Fitting a Minibinder to a DUF2769 Domain-Containing Protein

How can a small protein cover oily side chains while satisfying the polar groups around them? This site, on a bacterial DUF2769 domain-containing protein, mixes methionines, cysteines and aromatic rings with charged residues and exposed loop backbone. The binder, 63 residues long, faces it with two helices.

Target sequence: MAVKPIPFNTETVMKCQCTKCPVQADSACVKGKMSGMKAAMMKNPLQKEDVPGMYCSTGRATCGDTDFSKMCICMTCPIWEEYKLAEGKPMGYFCRDGASM

Starting binder sequence: SPRNQEIVFRIMEPEFKDFRKAMRDMKAAGKSFAMMERYGNDFNARMQKKYDELMRIIEELEQ

The two are predicted to dock like this:
Amino acid sequence: MAVKPIPFNTETVMKCQCTKCPVQADSACVKGKMSGMKAAMMKNPLQKEDVPGMYCSTGRATCGDTDFSKMCICMTCPIWEEYKLAEGKPMGYFCRDGASM
Amino acid sequence: SPRNQEIVFRIMEPEFKDFRKAMRDMKAAGKSFAMMERYGNDFNARMQKKYDELMRIIEELEQ
């Protein structure tokens, strides 16, 4: 399988739609990370643990209080089309199931 | 169930595809960030309703 690696950087973080995702909407853990996003985005290199998103690139989320019964919105994300995530696995819910392969 | 979620997303894929195109078109037309964000929020709310209904139907069929 010739899956293109998804870079984890400022550009991809800015494209990521996970901050609007219903799966994360009621998580206190995610809200905490959101409040620290300015500081997180200033780091070089970016730390995946600071960013409540990009799970398609970095792997399963570390916040444990998310709701996987809610609708995943990865299919609305520019990264989905740009990196052809429909051709890989999992089919969304990267926050639960790990990075795209 | 993850399998049922995948089925629902495959049913909804045309809506998601149209959304991605609409966002590209609005960006190319110079629409404001606020307008595009409002469109996205509205889309997500509409799709959440569709997702919930499809999941309910599929879960009932499994019973």

Every structure here, and every gain, loss or tie, is estimated by computation rather than measured. Each candidate is made from the baseline, the best design so far, and compared with it.

1. What happens on changing the binder's tyrosine 51 to tryptophan? In helix 2, the tyrosine hydrogen-bonds to the target's Ser69 backbone and rests against Lys70 and Met71. The candidate scores level with the baseline, which stays. Tryptophan meets target Met71 and Tyr93, perhaps offsetting the loss of the hydrogen bond and of binder Phe9's contact with Met71.

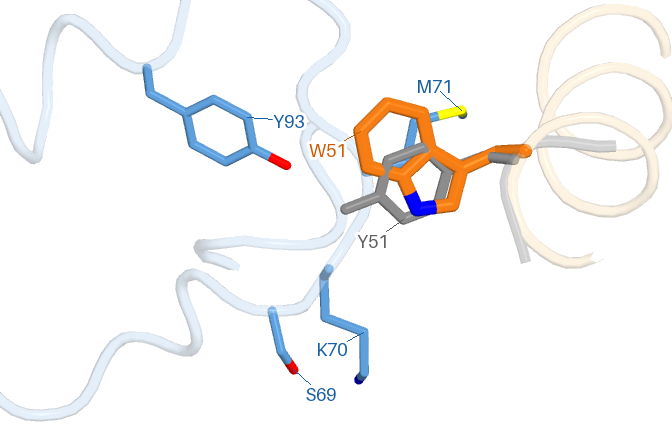
Tyrosine 51 (gray, the old side chain) to tryptophan (orange, the new), with target Ser69, Lys70, Met71 and Tyr93 in blue. These views use one predicted model apiece and draw its polar contacts as dashes; the discussion ignores those that don't recur across predictions.

2. How does phenylalanine 19 to histidine fare? This helix 1 ring lies against target Thr76. The modelled interaction is about the same, and phenylalanine is retained. Histidine reaches the same threonine, so a more polar ring appears acceptable here.

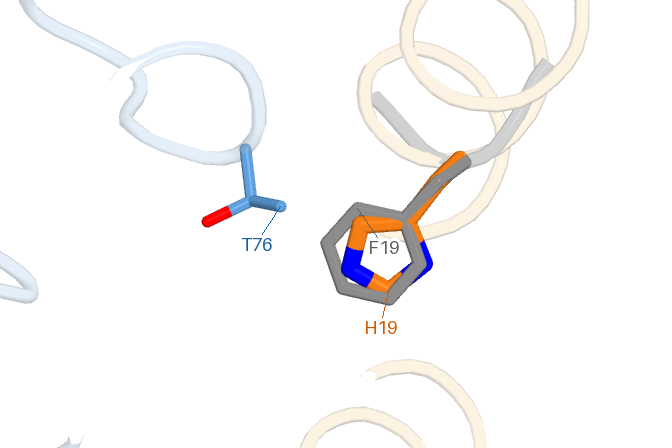
Phenylalanine 19 to histidine, beside target Thr76.

3. What about tyrosine 51 to phenylalanine? This removes the hydroxyl from a residue that touches target Ser69, Lys70 and Met71. The result is roughly a tie, leaving the baseline in place. Only the Met71 contact survives, but binder Gln48 gains a hydrogen bond to that methionine's backbone, which may compensate.

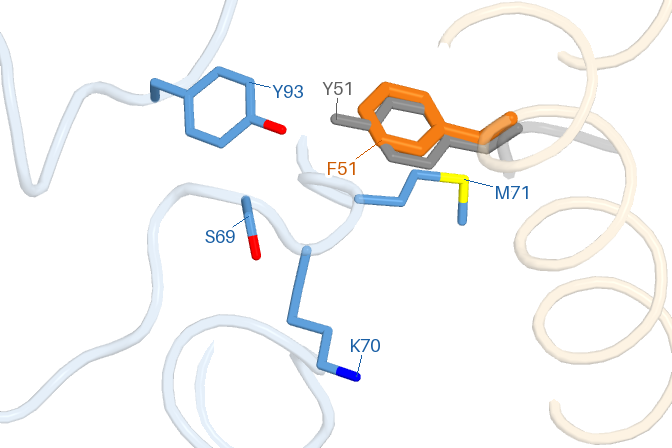
Tyrosine 51 to phenylalanine, with target Ser69, Lys70, Met71 and Tyr93.

4. What follows from arginine 20 to methionine together with glutamate 37 to tyrosine? The helix 1 arginine hydrogen-bonds to the target's Met75 backbone, leans on Trp80 and forms a salt bridge with Glu81. The helix 2 glutamate only grazes target Lys20. The modelled interaction gets weaker, and both changes are dropped. Methionine contacts target Thr76, Cys77 and Pro78, while tyrosine lies against Lys20. Losing the arginine's polar contacts is a plausible cause, though the two effects cannot be separated.

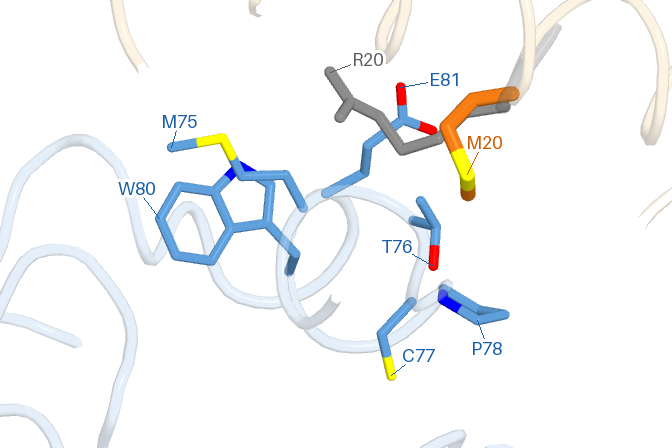
Arginine 20 to methionine, with target Met75, Thr76, Cys77, Pro78, Trp80 and Glu81.

5. How does phenylalanine 9 to tyrosine combine with arginine 20 to phenylalanine? The helix 1 phenylalanine sits among target Met71, Cys72, Met75 and Tyr93, and the arginine engages Met75, Trp80 and Glu81. The pair scores about even with the baseline and is not kept. Tyrosine adds contact with target Met91 and hydrogen bonds to Tyr93 and the Cys72 backbone. The new phenylalanine covers target Met75, Thr76, Cys77, Trp80 and Glu81, and binder Asn44 hydrogen-bonds to Thr76. These gains may balance the lost salt bridge.

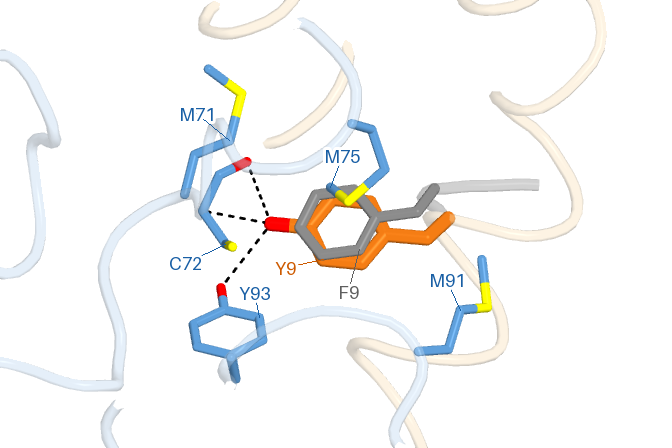
Phenylalanine 9 to tyrosine, among target Met71, Cys72, Met75, Met91 and Tyr93.

6. What does phenylalanine 9 to leucine do? It replaces the ring that contacts target Met71, Cys72, Met75 and Tyr93. The modelled interaction gets stronger, making this the new baseline. Leucine keeps only Tyr93, while binder Glu13 now reaches target Met75. Contacts alone do not explain the gain, but a smaller side chain may let the helix settle more comfortably.

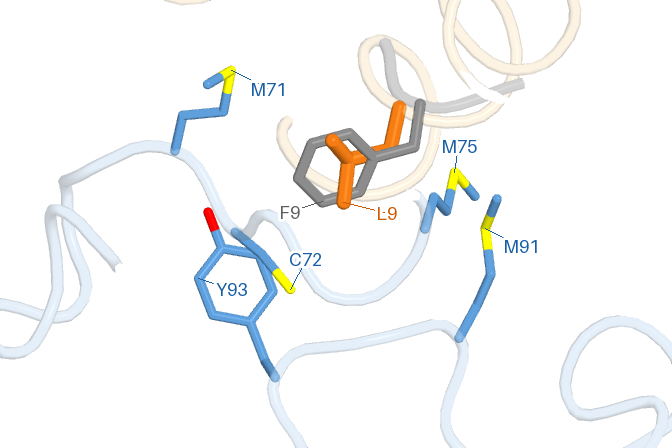
Phenylalanine 9 to leucine, among target Met71, Cys72, Met75, Met91 and Tyr93.

7. What is the effect of glutamate 13 to alanine? From helix 1, the glutamate presses against target Met75. This candidate scores above the baseline and replaces it. Alanine only brushes Met75, but binder Leu9 now reaches that methionine. Removing charge and bulk beside a nonpolar side chain probably eases the fit.

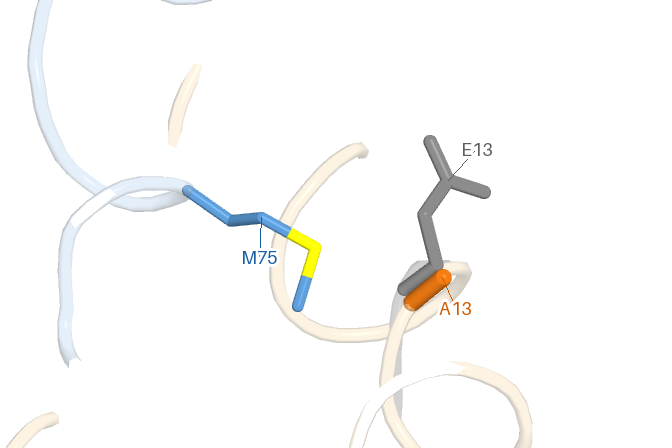
Glutamate 13 to alanine, beside target Met75.

8. What comes of alanine 13 to tyrosine? The alanine has just a light contact with target Met75. The candidate scores below the baseline, so alanine stays. Tyrosine lies against target Met75 and Trp80 and hydrogen-bonds to the latter. Meanwhile, binder Arg20 trades packing against target Trp80 for Glu81, and binder Phe43 loses target Thr76. The large ring seems to make its contacts at its neighbours' expense.

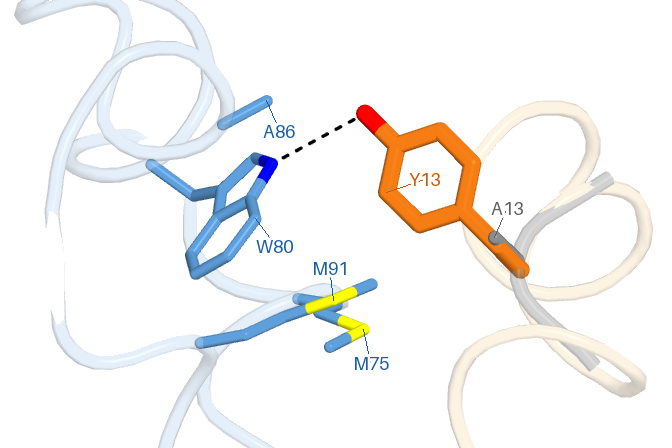
Alanine 13 to tyrosine, with target Met75, Trp80, Ala86 and Met91.

9. How does the binder respond to phenylalanine 19 to serine? The ring's partner is target Thr76. The modelled interaction holds roughly steady, and the baseline stands. Serine scarcely reaches the threonine, while binder Glu37 forms a salt bridge with target Lys20. The ring may contribute little, or the bridge may make up for it.

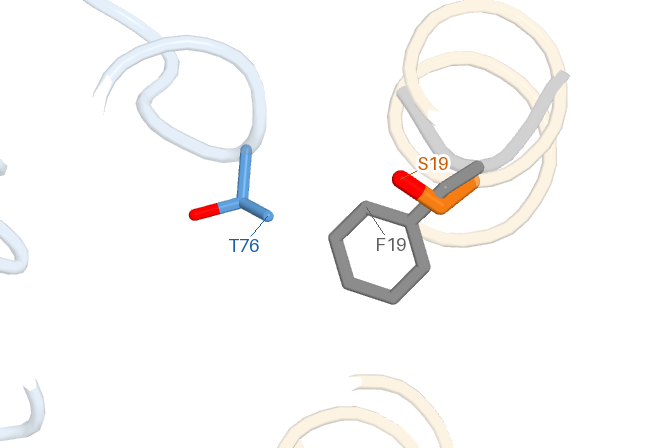
Phenylalanine 19 to serine, beside target Thr76.

10. What happens with phenylalanine 16 to valine? This helix 1 ring spans target Met75 and Thr76. The modelled interaction gets much weaker, and the change is discarded. Valine touches only Met75. Binder Arg20 shifts its packing from target Trp80 to Glu81, and binder Glu37 pairs with target Lys20. A short, branched side chain probably cannot fill the space the ring occupies.

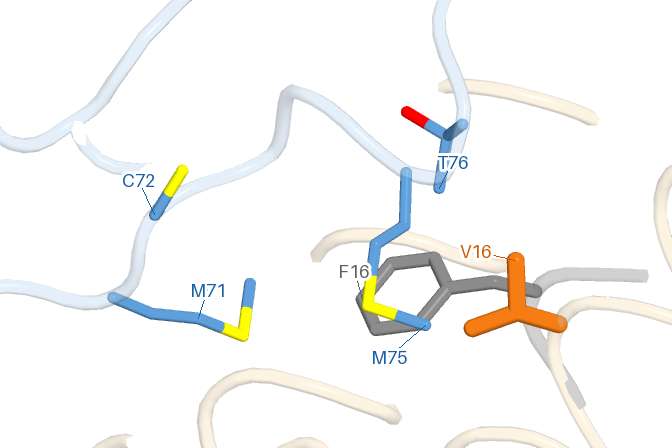
Phenylalanine 16 to valine, with target Met71, Cys72, Met75 and Thr76.

11. And phenylalanine 16 to arginine? A long, charged side chain replaces the ring on target Met75 and Thr76. The candidate scores far below the baseline, so phenylalanine remains. No reliable bound arrangement emerges, leaving the new contacts unknown. A charge is likely a poor match for this largely nonpolar patch.

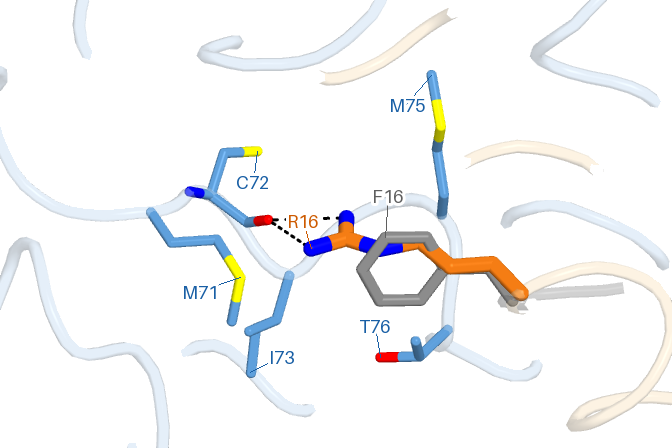
Phenylalanine 16 to arginine, with target Met71, Cys72, Ile73, Met75 and Thr76.

12. What does asparagine 44 to arginine bring? In helix 2, the asparagine skims target Met71, Ile73 and Thr76. The modelled interaction gets stronger, and arginine joins the baseline. It lies against target Lys20, putting two positive charges close together, while binder Arg20 and Phe43 lose their packing with target Trp80 and Thr76, respectively. These contacts do not explain the gain.

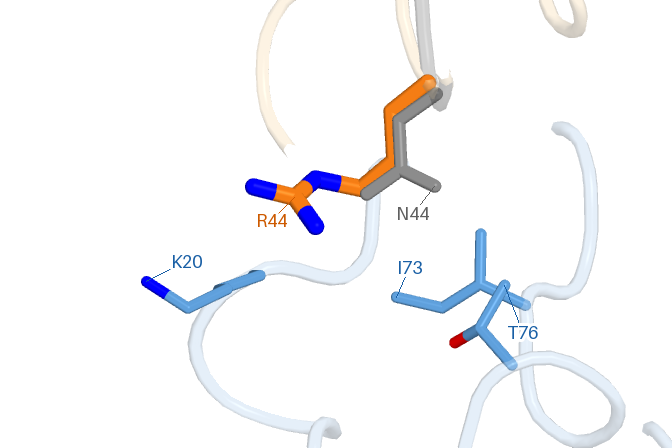
Asparagine 44 to arginine, near target Lys20, Ile73 and Thr76.

13. How does arginine 44 to aspartate compare? This reverses the charge of the residue resting against target Lys20. The candidate scores below the baseline, and arginine is kept. Aspartate forms a salt bridge with the lysine, and binder Arg20 regains target Trp80, so the contacts leave the loss unexplained. In general, an exposed charge pair may not repay the cost of shedding water.

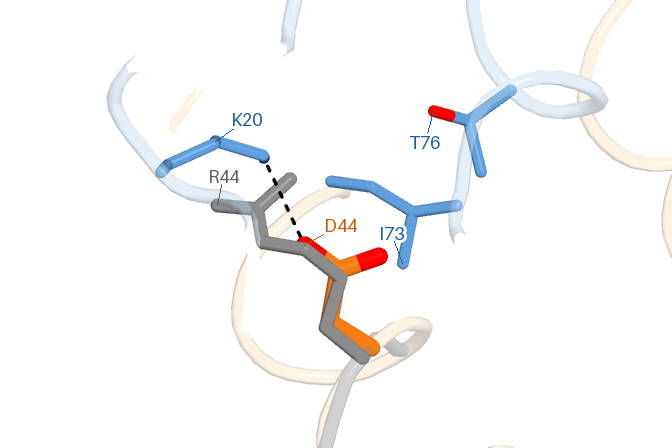
Arginine 44 to aspartate, near target Lys20, Ile73 and Thr76.

14. What results from leucine 9 to tryptophan? In this baseline, leucine touches target Met75, Met91 and Tyr93. The modelled interaction gets far weaker, so leucine stays. Tryptophan contacts target Cys72, Met75, Trp80, Met91 and Gly92 but loses Tyr93, which also loses a hydrogen bond from binder Tyr51. Given leucine's advantage over phenylalanine, excess bulk is the likely problem.

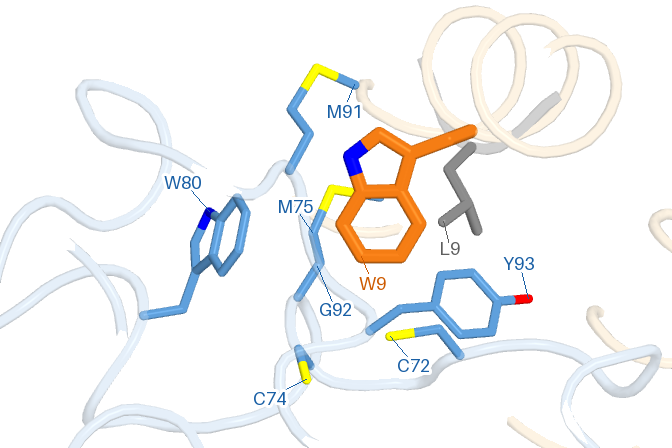
Leucine 9 to tryptophan, among target Cys72, Met75, Trp80, Met91, Gly92 and Tyr93.

15. What about glutamine 5 to methionine with glutamine 48 to tryptophan? Binder Gln5, in helix 1, rests on target Tyr93 and hydrogen-bonds to it, to Arg96 and to the Phe68 backbone. Binder Gln48, in helix 2, touches target Met71. Scoring below the baseline, the pair is set aside. Methionine keeps only the Tyr93 packing, and tryptophan covers target Lys70 and Met71. Binder Pro2 loses target Arg96, and binder Tyr51 its bond to target Ser69. The missing hydrogen bonds may be responsible, but neither change is isolated.

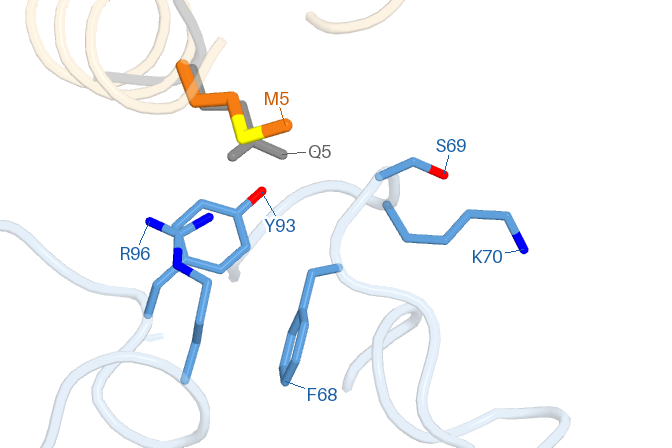
Glutamine 5 to methionine, with target Phe68, Ser69, Lys70, Tyr93 and Arg96.

16. What does glutamine 5 to leucine do alone? The glutamine's amide links target Phe68, Tyr93 and Arg96. This candidate scores far below the baseline and is not carried forward. Leucine still touches Tyr93, but its side chain cannot hydrogen-bond, and binder Pro2 again loses target Arg96. This suggests that packing cannot replace the amide's polar network.

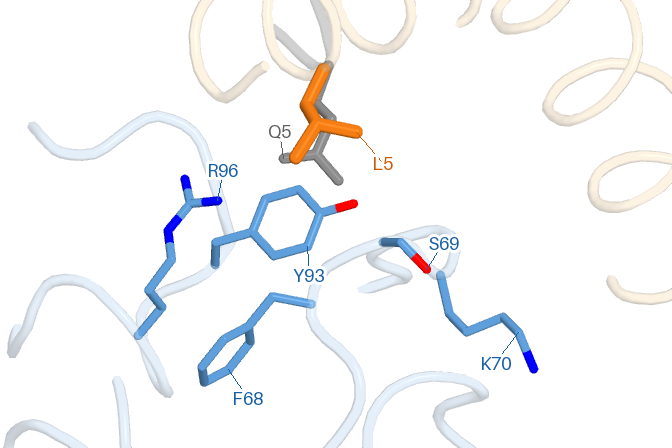
Glutamine 5 to leucine, with target Phe68, Ser69, Lys70, Tyr93 and Arg96.

17. How does phenylalanine 19 to histidine fare on the current baseline? The ring still lies on target Thr76. The modelled interaction is essentially unchanged, and phenylalanine stays. Histidine preserves that contact, while binder Arg20 and Phe43 gain packing with target Met75 and Thr76, respectively. Again, the position appears tolerant.

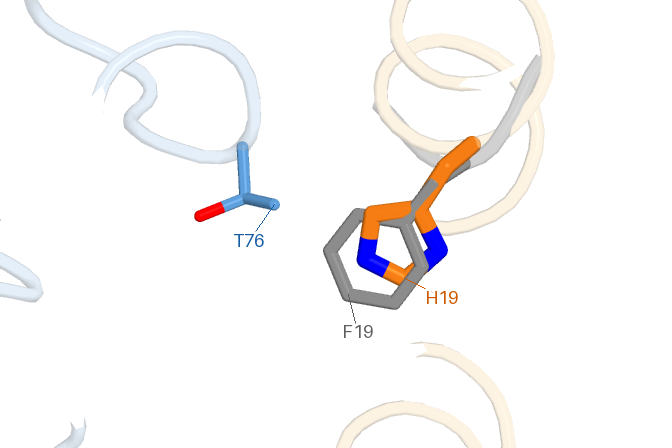
Phenylalanine 19 to histidine, next to target Thr76.

18. What follows from glutamate 37 to aspartate with tyrosine 51 to tryptophan? The glutamate hardly reaches target Lys20. The tyrosine rests on target Lys70 and Met71 and hydrogen-bonds to Tyr93 and the Ser69 backbone. The modelled interaction gets stronger, and both changes enter the baseline. Aspartate forms a salt bridge with Lys20, and tryptophan keeps the packing without the hydrogen bonds. Binder Arg20 gains packing with target Met75 and Trp80, as does binder Phe43 with target Thr76. Tryptophan alone is neutral on the starting design, which hints at a role for aspartate, but the baselines differ and the credit remains uncertain.

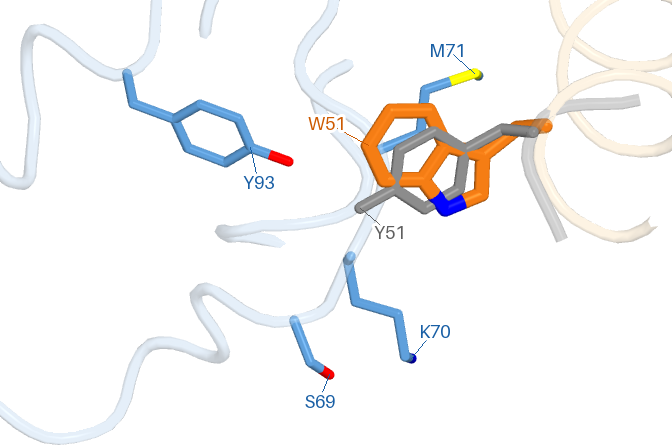
Tyrosine 51 to tryptophan, with target Ser69, Lys70, Met71 and Tyr93.

19. What is the effect of arginine 10 to phenylalanine? This helix 1 arginine lies along target Met91. The candidate scores far below the baseline, so arginine is retained. The binder cannot be placed with confidence, so there are no contacts to explain the loss. A rigid ring may suit this spot less than a flexible, charged chain.

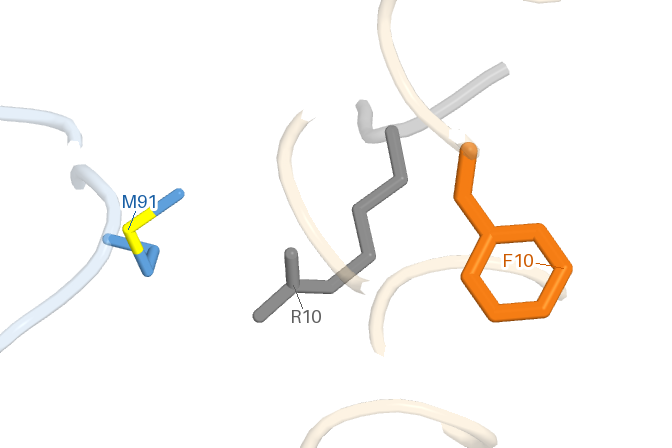
Arginine 10 to phenylalanine, beside target Met91.

The best design overall is candidate 18, which scores far above the start and has a confidently predicted interface. It carries phenylalanine 9 to leucine, glutamate 13 to alanine, glutamate 37 to aspartate, asparagine 44 to arginine and tyrosine 51 to tryptophan.

Final binder sequence: SPRNQEIVLRIMAPEFKDFRKAMRDMKAAGKSFAMMDRYGNDFRARMQKKWDELMRIIEELEQ

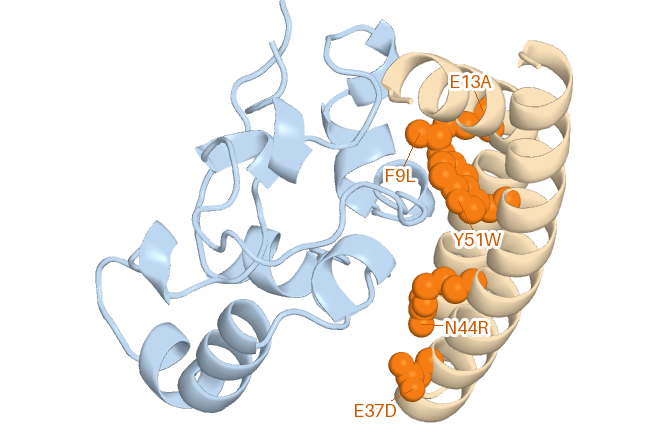
The final complex, with the target pale blue, the binder pale orange and side chains that differ from the start as orange spheres.

What does this target want from a binder? In helix 1, the predictions favor phenylalanine at 16 over target Met75 and Thr76, glutamine at 5 to hydrogen-bond with target Phe68, Tyr93 and Arg96, and arginine at 10 along target Met91. Near target Met75, they favor modest nonpolar side chains, with leucine at 9 and alanine at 13. Binder Arg20 and Arg24 pair with target Glu81, although neither is tested alone.

In helix 2, the predictions favor arginine at 44, for unclear reasons, and aspartate at 37 combined with tryptophan at 51. Binder position 51 accepts each aromatic ring tried, and position 19 tolerates polar replacements. The changes to avoid, as modelled, are bulky rings at 9 or 13, a nonpolar residue at 5, a small or charged one at 16, phenylalanine at 10 and aspartate at 44.